# Fitting a minibinder to an Rrf2-like protein

How does a small helical protein grip a surface where greasy and charged side chains lie side by side? It has to cover leucines and isoleucines while accommodating the lysines, arginines and aspartates around them. That is the problem posed by this site on the transcription regulator Rrf2-like protein. Every structure and outcome here is computed, and none has been checked by experiment.

The target sequence: MVRTLKDAIILSEIKETPKTSEQIAESMRISKPHVTKSLSAMKKSGLVRGRGTYIITSKGRTHFDNTLRKIDGRP

The starting binder, of 89 residues: HEDALRDFIRFLGKAAEVAKVLAGDPEKARQIFEEVVDIAENNFPIDPDDLRELFDDEIDTTGGASPEALTAIFSNIAKLFEDILERRR

Predicted structure:
Amino acid sequence: MVRTLKDAIILSEIKETPKTSEQIAESMRISKPHVTKSLSAMKKSGLVRGRGTYIITSKGRTHFDNTLRKIDGRP
Amino acid sequence: HEDALRDFIRFLGKAAEVAKVLAGDPEKARQIFEEVVDIAENNFPIDPDDLRELFDDEIDTTGGASPEALTAIFSNIAKLFEDILERRR
Repeated sequence: MVRTLKDAIILSEIKETPKTSEQIAESMRISKPHVTKSLSAMKKSGLVRGRGTYIITSKGRTHFDNTLRKIDGRP
Repeated sequence: HEDALRDFIRFLGKAAEVAKVLAGDPEKARQIFEEVVDIAENNFPIDPDDLRELFDDEIDTTGGASPEALTAIFSNIAKLFEDILERRR
């Protein structure tokens, strides 16, 4: 089970503004199937919600913050 | 530790520029990506398989590595690390 840097990158894309999978793929400049696969997994994990347009959840914000804090190495 | 973040962001920028020049050579693209993975693993508490997933999943969904995709991956990682720096201030 991969708790990933990719999840954090996608969450960063939508943390301020909900976006479609197409908008996320365009912003990240990666393929839409790649984004859709990742969003499906993140939705199952409760990090995002929605259909068509994806919205970060409270759990997703916590995951994003924890991932950045872990990389930063600060308590 | 702040210096390590800045150095890695700078390295990612250089790696992205190298990726543009090596278009069409998937073995060299993998080598550059693995150098980025090695540096990240040695300097940050990052699971190297998390980084490999970015690259491998893009290859799987597009049928091959492109210089544009590799450049985008490095840029996306750099933006995340810049967010860490901004949060410190």

Each mutant is made from the incumbent, the best design so far, and compared with it. Substitutions are always in the binder.

## Helix 3 near the target's His34

What happens when p.Asp57Met removes a charge from helix 3? Predicted binding is much weaker. Asp57 forms salt bridges with target Lys6 and Lys37 and rests against His34. Methionine lies against target Lys6, Ile30 and His34 but cannot pair with a charge, and binder Glu58 also loses its hydrogen bonds to target Ser31. In this setting, the added packing apparently fails to repay those losses.

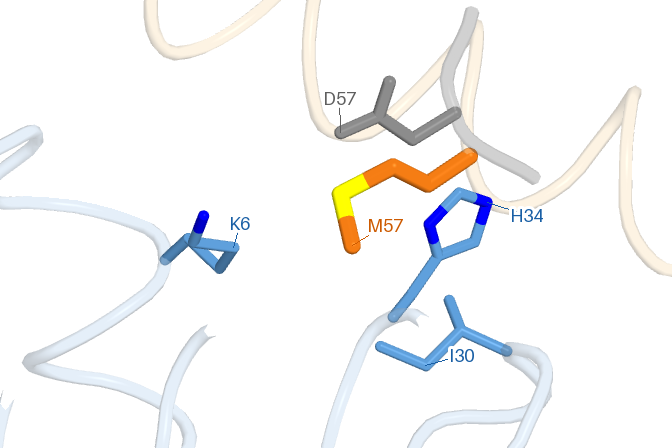
The p.Asp57Met site by target Lys6, Ile30 and His34, with the old binder laid onto the new pose, the old side chain gray, the new one orange and target residues blue. In every panel, a dashed line is a polar contact in that particular model; a bond that most other predictions lack is treated as absent in the text.

And p.Glu58His, next door? Predicted binding is about the same, so the starting design stays. Glu58 hydrogen-bonds to target Ser31 and His34, whereas histidine bonds to the backbone of Met28; both touch Ile30. Binder Asp57 and Asp60 pick up hydrogen bonds to target His34, which may even out the exchange.

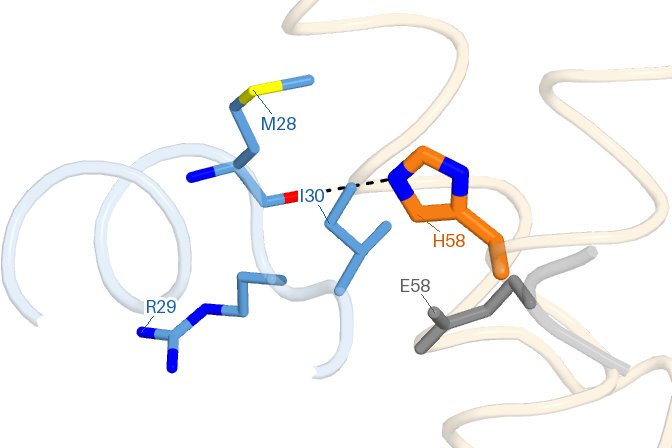
The p.Glu58His site by target Met28, Arg29 and Ile30, with the old binder laid onto the new pose.

## Side chains along helices 3 and 4

How does p.Glu53Lys fare together with p.Arg87Trp? The pair makes predicted binding far weaker. Reversing the charge at 53 ends a salt bridge with target Lys6. On helix 4, tryptophan spreads over target Leu68, Arg69 and Asp72 but gives up arginine's bridge to Asp65. Either loss could be responsible.

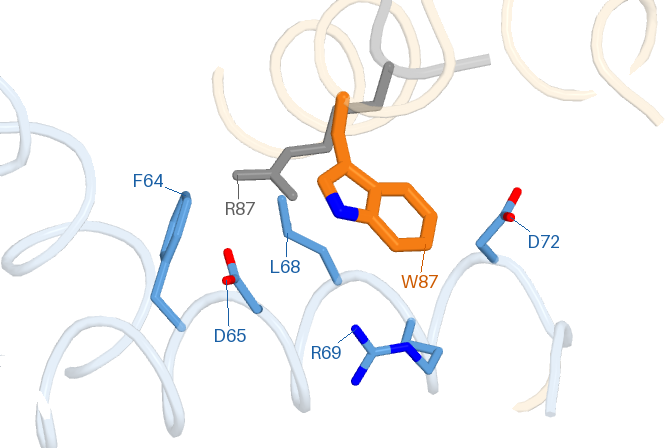
The p.Arg87Trp site by target Asp65, Leu68, Arg69 and Asp72.

What about p.Asp57Glu with p.Arg87Tyr? Again, predicted binding is much weaker. The longer acid at 57 keeps the bridge to target Lys37 but loses the one to Lys6. Tyr87 still covers target Leu68, yet offers Asp65 only a neutral hydrogen bond. Two charge pairs disappear together, so neither substitution can be singled out.

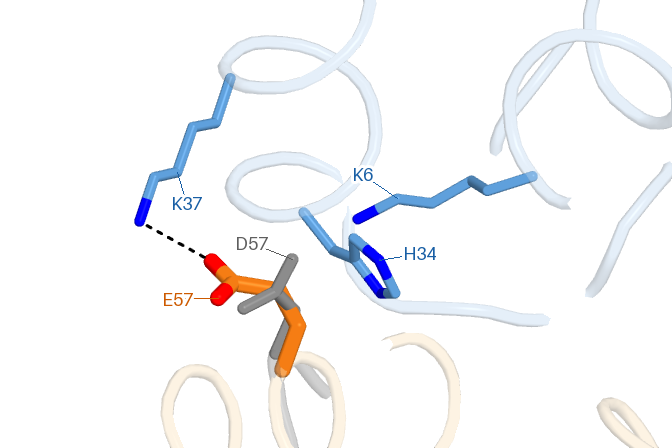
The p.Asp57Glu site by target Lys6, His34 and Lys37.

What does p.Arg88Tyr do at the end of helix 4? It leaves predicted binding far weaker. Arg88 bridges to target Asp72 while sitting close to the like-charged Arg74. Tyrosine removes that repulsion, touches both residues and hydrogen-bonds to Asp72. The salt bridge seems to be worth more than the relief.

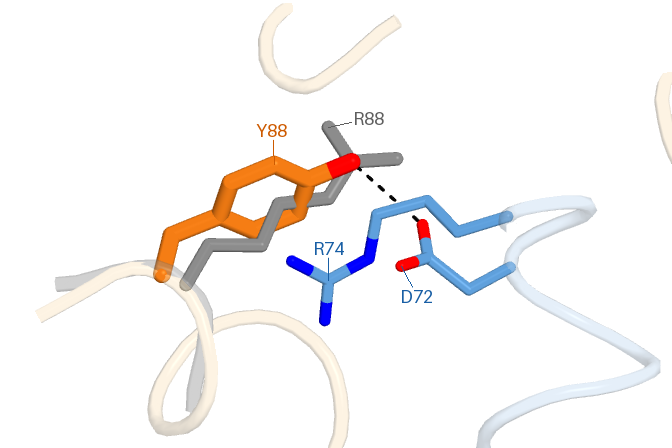
The p.Arg88Tyr site by target Asp72 and Arg74.

Suppose p.Glu53Asp is combined with p.Ala72Lys? The result is much weaker predicted binding. The shorter Asp53 loses its bridge to target Lys6 and finds no steady partner. On helix 4, Lys72 lies against target Arg29 as alanine does, but brings a positive charge beside another. Both are plausible costs, and the starting design remains the incumbent.

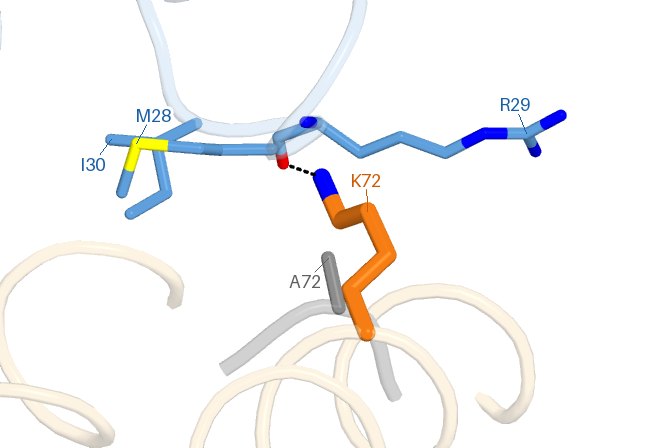
The p.Ala72Lys site by target Met28, Arg29 and Ile30.

## Helix 1 and helix 3

What if p.Leu5Val, in helix 1, accompanies p.Asp57Met? Predicted binding is stronger, and this mutant becomes the incumbent. Binder residue 5 only grazes target Asp72, whether it is leucine or valine. Met57 again trades salt bridges for packing on target Lys6 and His34, while binder Ile46 gains contact with target Leu5, and binder Asp83 with target Phe64.

Methionine alone fares badly, so valine makes the difference in this pairing, though its own contacts do not explain why. A smaller side chain may let the binder's helices settle differently.

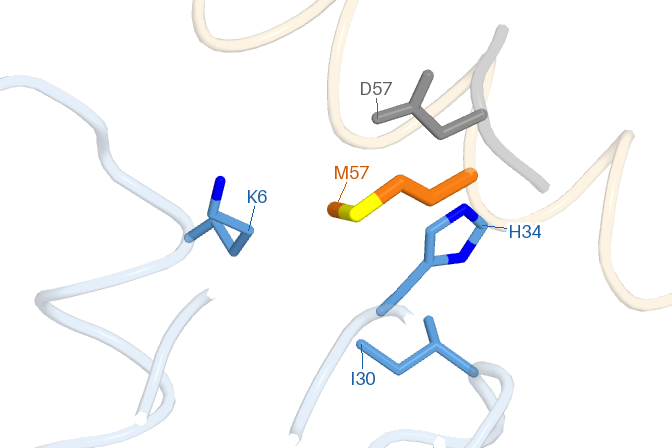
The p.Asp57Met site by target Lys6, Ile30 and His34, with the old binder laid onto the new pose.

## The face of helix 4

Where does p.Ile84Arg lead? To far weaker predicted binding, with no reliable placement of the binder. Ile84 nestles against target Leu68, Ile71 and Asp72. Arginine might in principle pair with that aspartate, but a long, charged side chain probably suits the two greasy neighbours poorly.

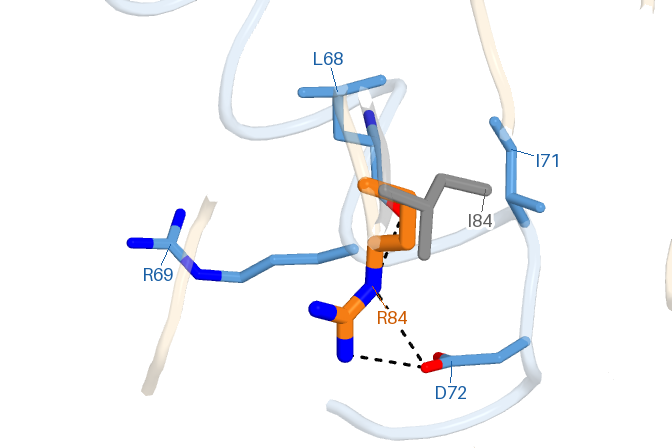
The p.Ile84Arg site by target Leu68, Arg69, Ile71 and Asp72.

What follows from p.Asn76Phe plus p.Leu80Ser? Predicted binding is much weaker, and the docking is again uncertain. Asn76 touches target Ile9 and Met28 and hydrogen-bonds to the Met28 backbone, which a phenylalanine side chain cannot do. Leu80 covers target Ala8, Ile9, Phe64 and Leu68, a nonpolar patch that small, polar serine is unlikely to fill. Their separate costs are unknown.

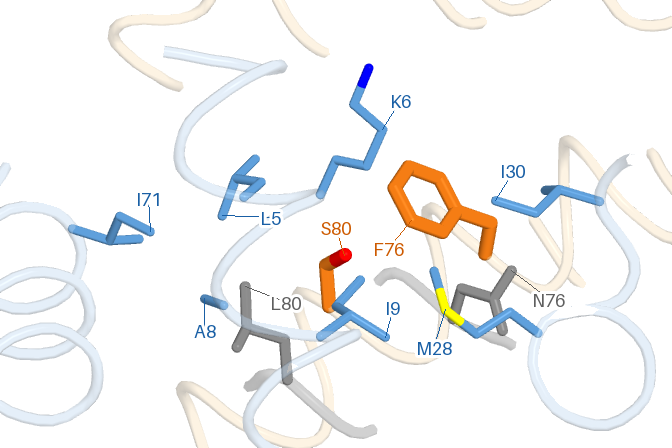
The p.Asn76Phe and p.Leu80Ser sites by target Ala8, Ile9, Met28 and Ile71.

How does p.Arg88Tyr behave alongside Val5 and Met57? Here too, predicted binding is far weaker. Tyrosine once more replaces the salt bridge to target Asp72 with a hydrogen bond. Seeing this in two backgrounds supports the inference that the charge matters.

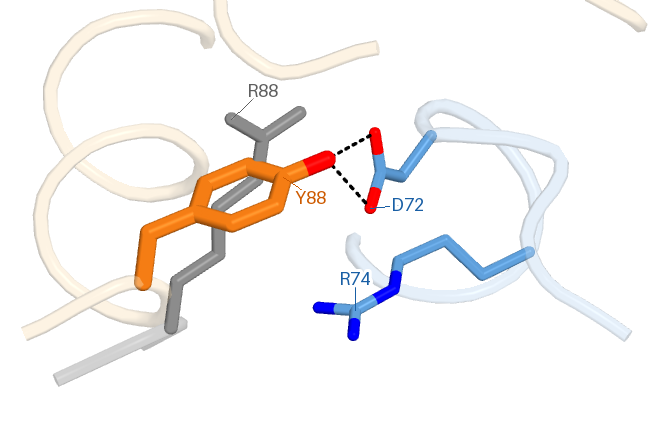
The p.Arg88Tyr site by target Asp72 and Arg74.

## Position 58 and the target's Ile30

What comes of p.Glu58Leu? Predicted binding is weaker. In the incumbent, Glu58 has already lost its hydrogen bonds and simply rests on target Ile30. Leucine only brushes target Arg29 and Ile30, and binder Leu54 loses its packing on target Lys6 and Ile9. A greasier side chain evidently does not guarantee a closer fit.

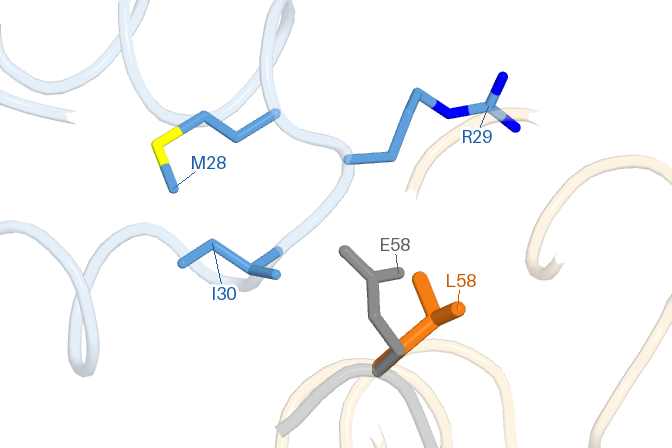
The p.Glu58Leu site by target Met28, Arg29 and Ile30.

And its isomer, with p.Glu58Ile? This time predicted binding is stronger, and Ile58 joins Val5 and Met57 in the incumbent. Isoleucine makes only light contact with target Met28, Arg29 and Ile30, but binder Thr61 gains packing on target Arg29, and binder Lys79 on target Ser12 and Glu13. Since leucine also removes the charge, shape is the likelier cause: branching near the backbone may help neighbouring residues seat themselves.

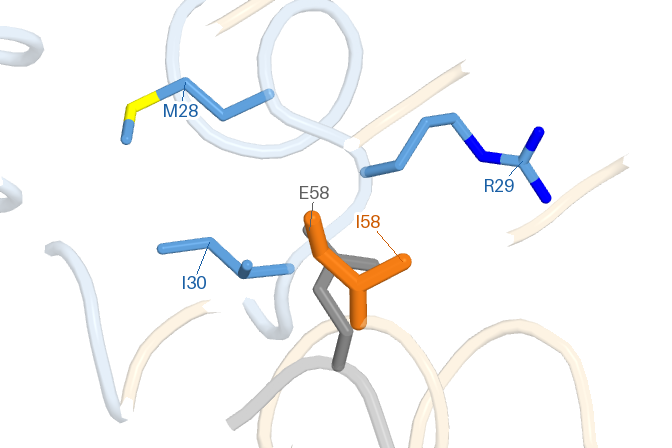
The p.Glu58Ile site by target Met28, Arg29 and Ile30.

## The N-terminal end, the helices and the loop by target Ile71

What happens with p.His1Ser and p.Ile84Arg together? Predicted binding turns out much weaker. Neither residue at the binder's first position has a steady target contact. Arg84 barely reaches target Leu68 and loses isoleucine's hold on Ile71 and Asp72. Given its earlier result alone, arginine is the likely cause.

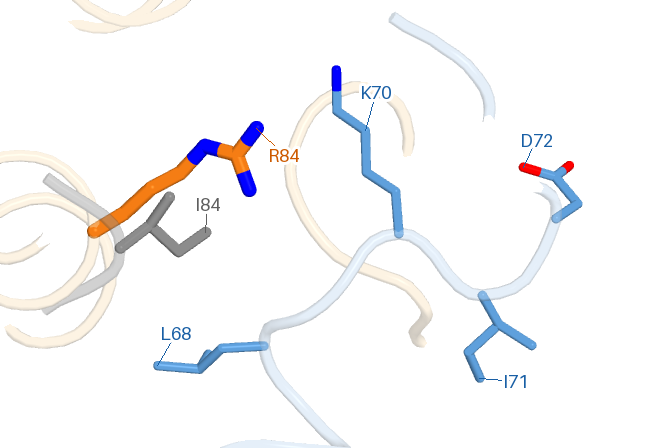
The p.Ile84Arg site by target Leu68, Lys70, Ile71 and Asp72.

What do two prolines, p.Val5Pro and p.Leu54Pro, bring? They give far weaker predicted binding. Position 5 loses its faint touch on target Asp72. Leu54 skims target Lys6, Ile9, Met28 and Ile30, while Pro54 skims only Ile30. Proline lacks the backbone hydrogen that a helix needs, so distortion of helix 1 or 3 may matter more than these light contacts.

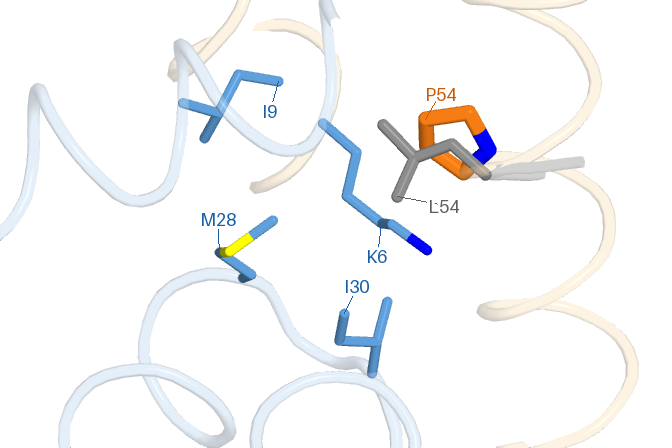
The p.Leu54Pro site by target Lys6, Ile9, Met28 and Ile30.

How about p.Phe44Trp with p.Ile58Met? Predicted binding is much weaker for this pair. In the binder's loop, Trp44 rests on target Ile71 just as phenylalanine does. Met58 loses a light touch on target Met28, and binder Leu80 comes away from target Ile9. Extra bulk at 44 or lost branching at 58 could contribute, but such modest contact changes hardly explain the size of the drop.

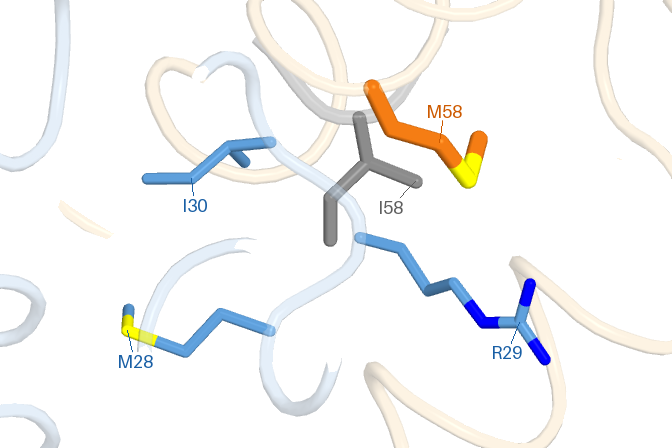
The p.Ile58Met site by target Met28, Arg29 and Ile30.

And p.Phe44His by itself? It makes predicted binding far weaker. The smaller, more polar ring loses phenylalanine's contact with target Ile71 and holds no other. Binder Lys79 also leaves target Ser12 and Glu13, suggesting that this loop position helps seat the wider interface.

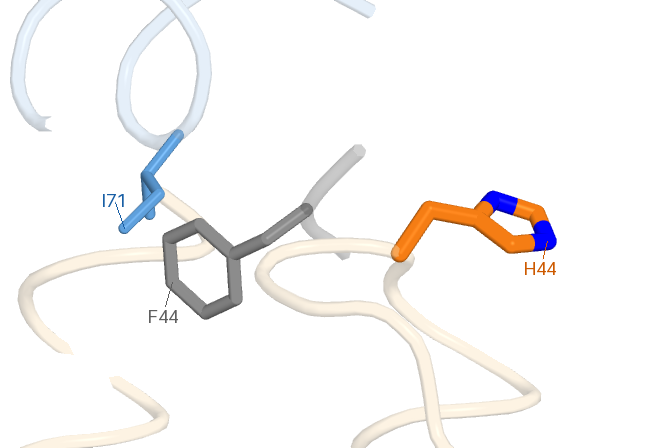
The p.Phe44His site by target Ile71.

## What this target asks of a binder

The best design carries p.Leu5Val, p.Asp57Met and p.Glu58Ile. Its interface is confidently modelled, and its predicted binding is far stronger than that of the starting design.

Its sequence: HEDAVRDFIRFLGKAAEVAKVLAGDPEKARQIFEEVVDIAENNFPIDPDDLRELFDMIIDTTGGASPEALTAIFSNIAKLFEDILERRR

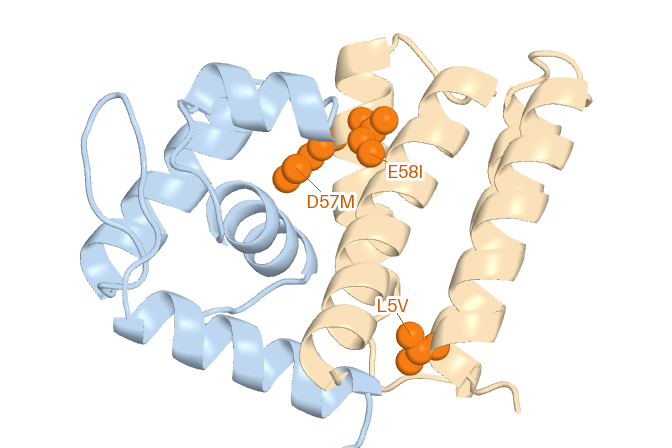
The whole final complex, with the target pale blue, the binder pale orange and the side chains that differ from the start as orange spheres.

The predictions favor a nonpolar centre. Binder Leu80 and Ile84 cover the patch formed by target Leu5, Ala8, Ile9, Phe64, Leu68 and Ile71, while binder Phe44, Pro45, Ile46 and Phe81 gather around target Ile71.

Around that centre, they favor matched polar partners, especially binder Arg88 with target Asp72. The final model also pairs binder Glu68 with target Arg29 and binder Asp83 with target Lys15, and bonds binder Asn76 to the target's Met28 backbone. On helix 3, the preference is for isoleucine at 58, and for methionine at 57 only in the company of Val5.

The predictions disfavor arginine at 84, histidine at 44, tyrosine at 88 and leucine at 58. Less certainly, because these were tested only in pairs, they warn against helix prolines, serine at 80, aromatic rings at 76 or 87, lysine at 72 and replacing Glu53.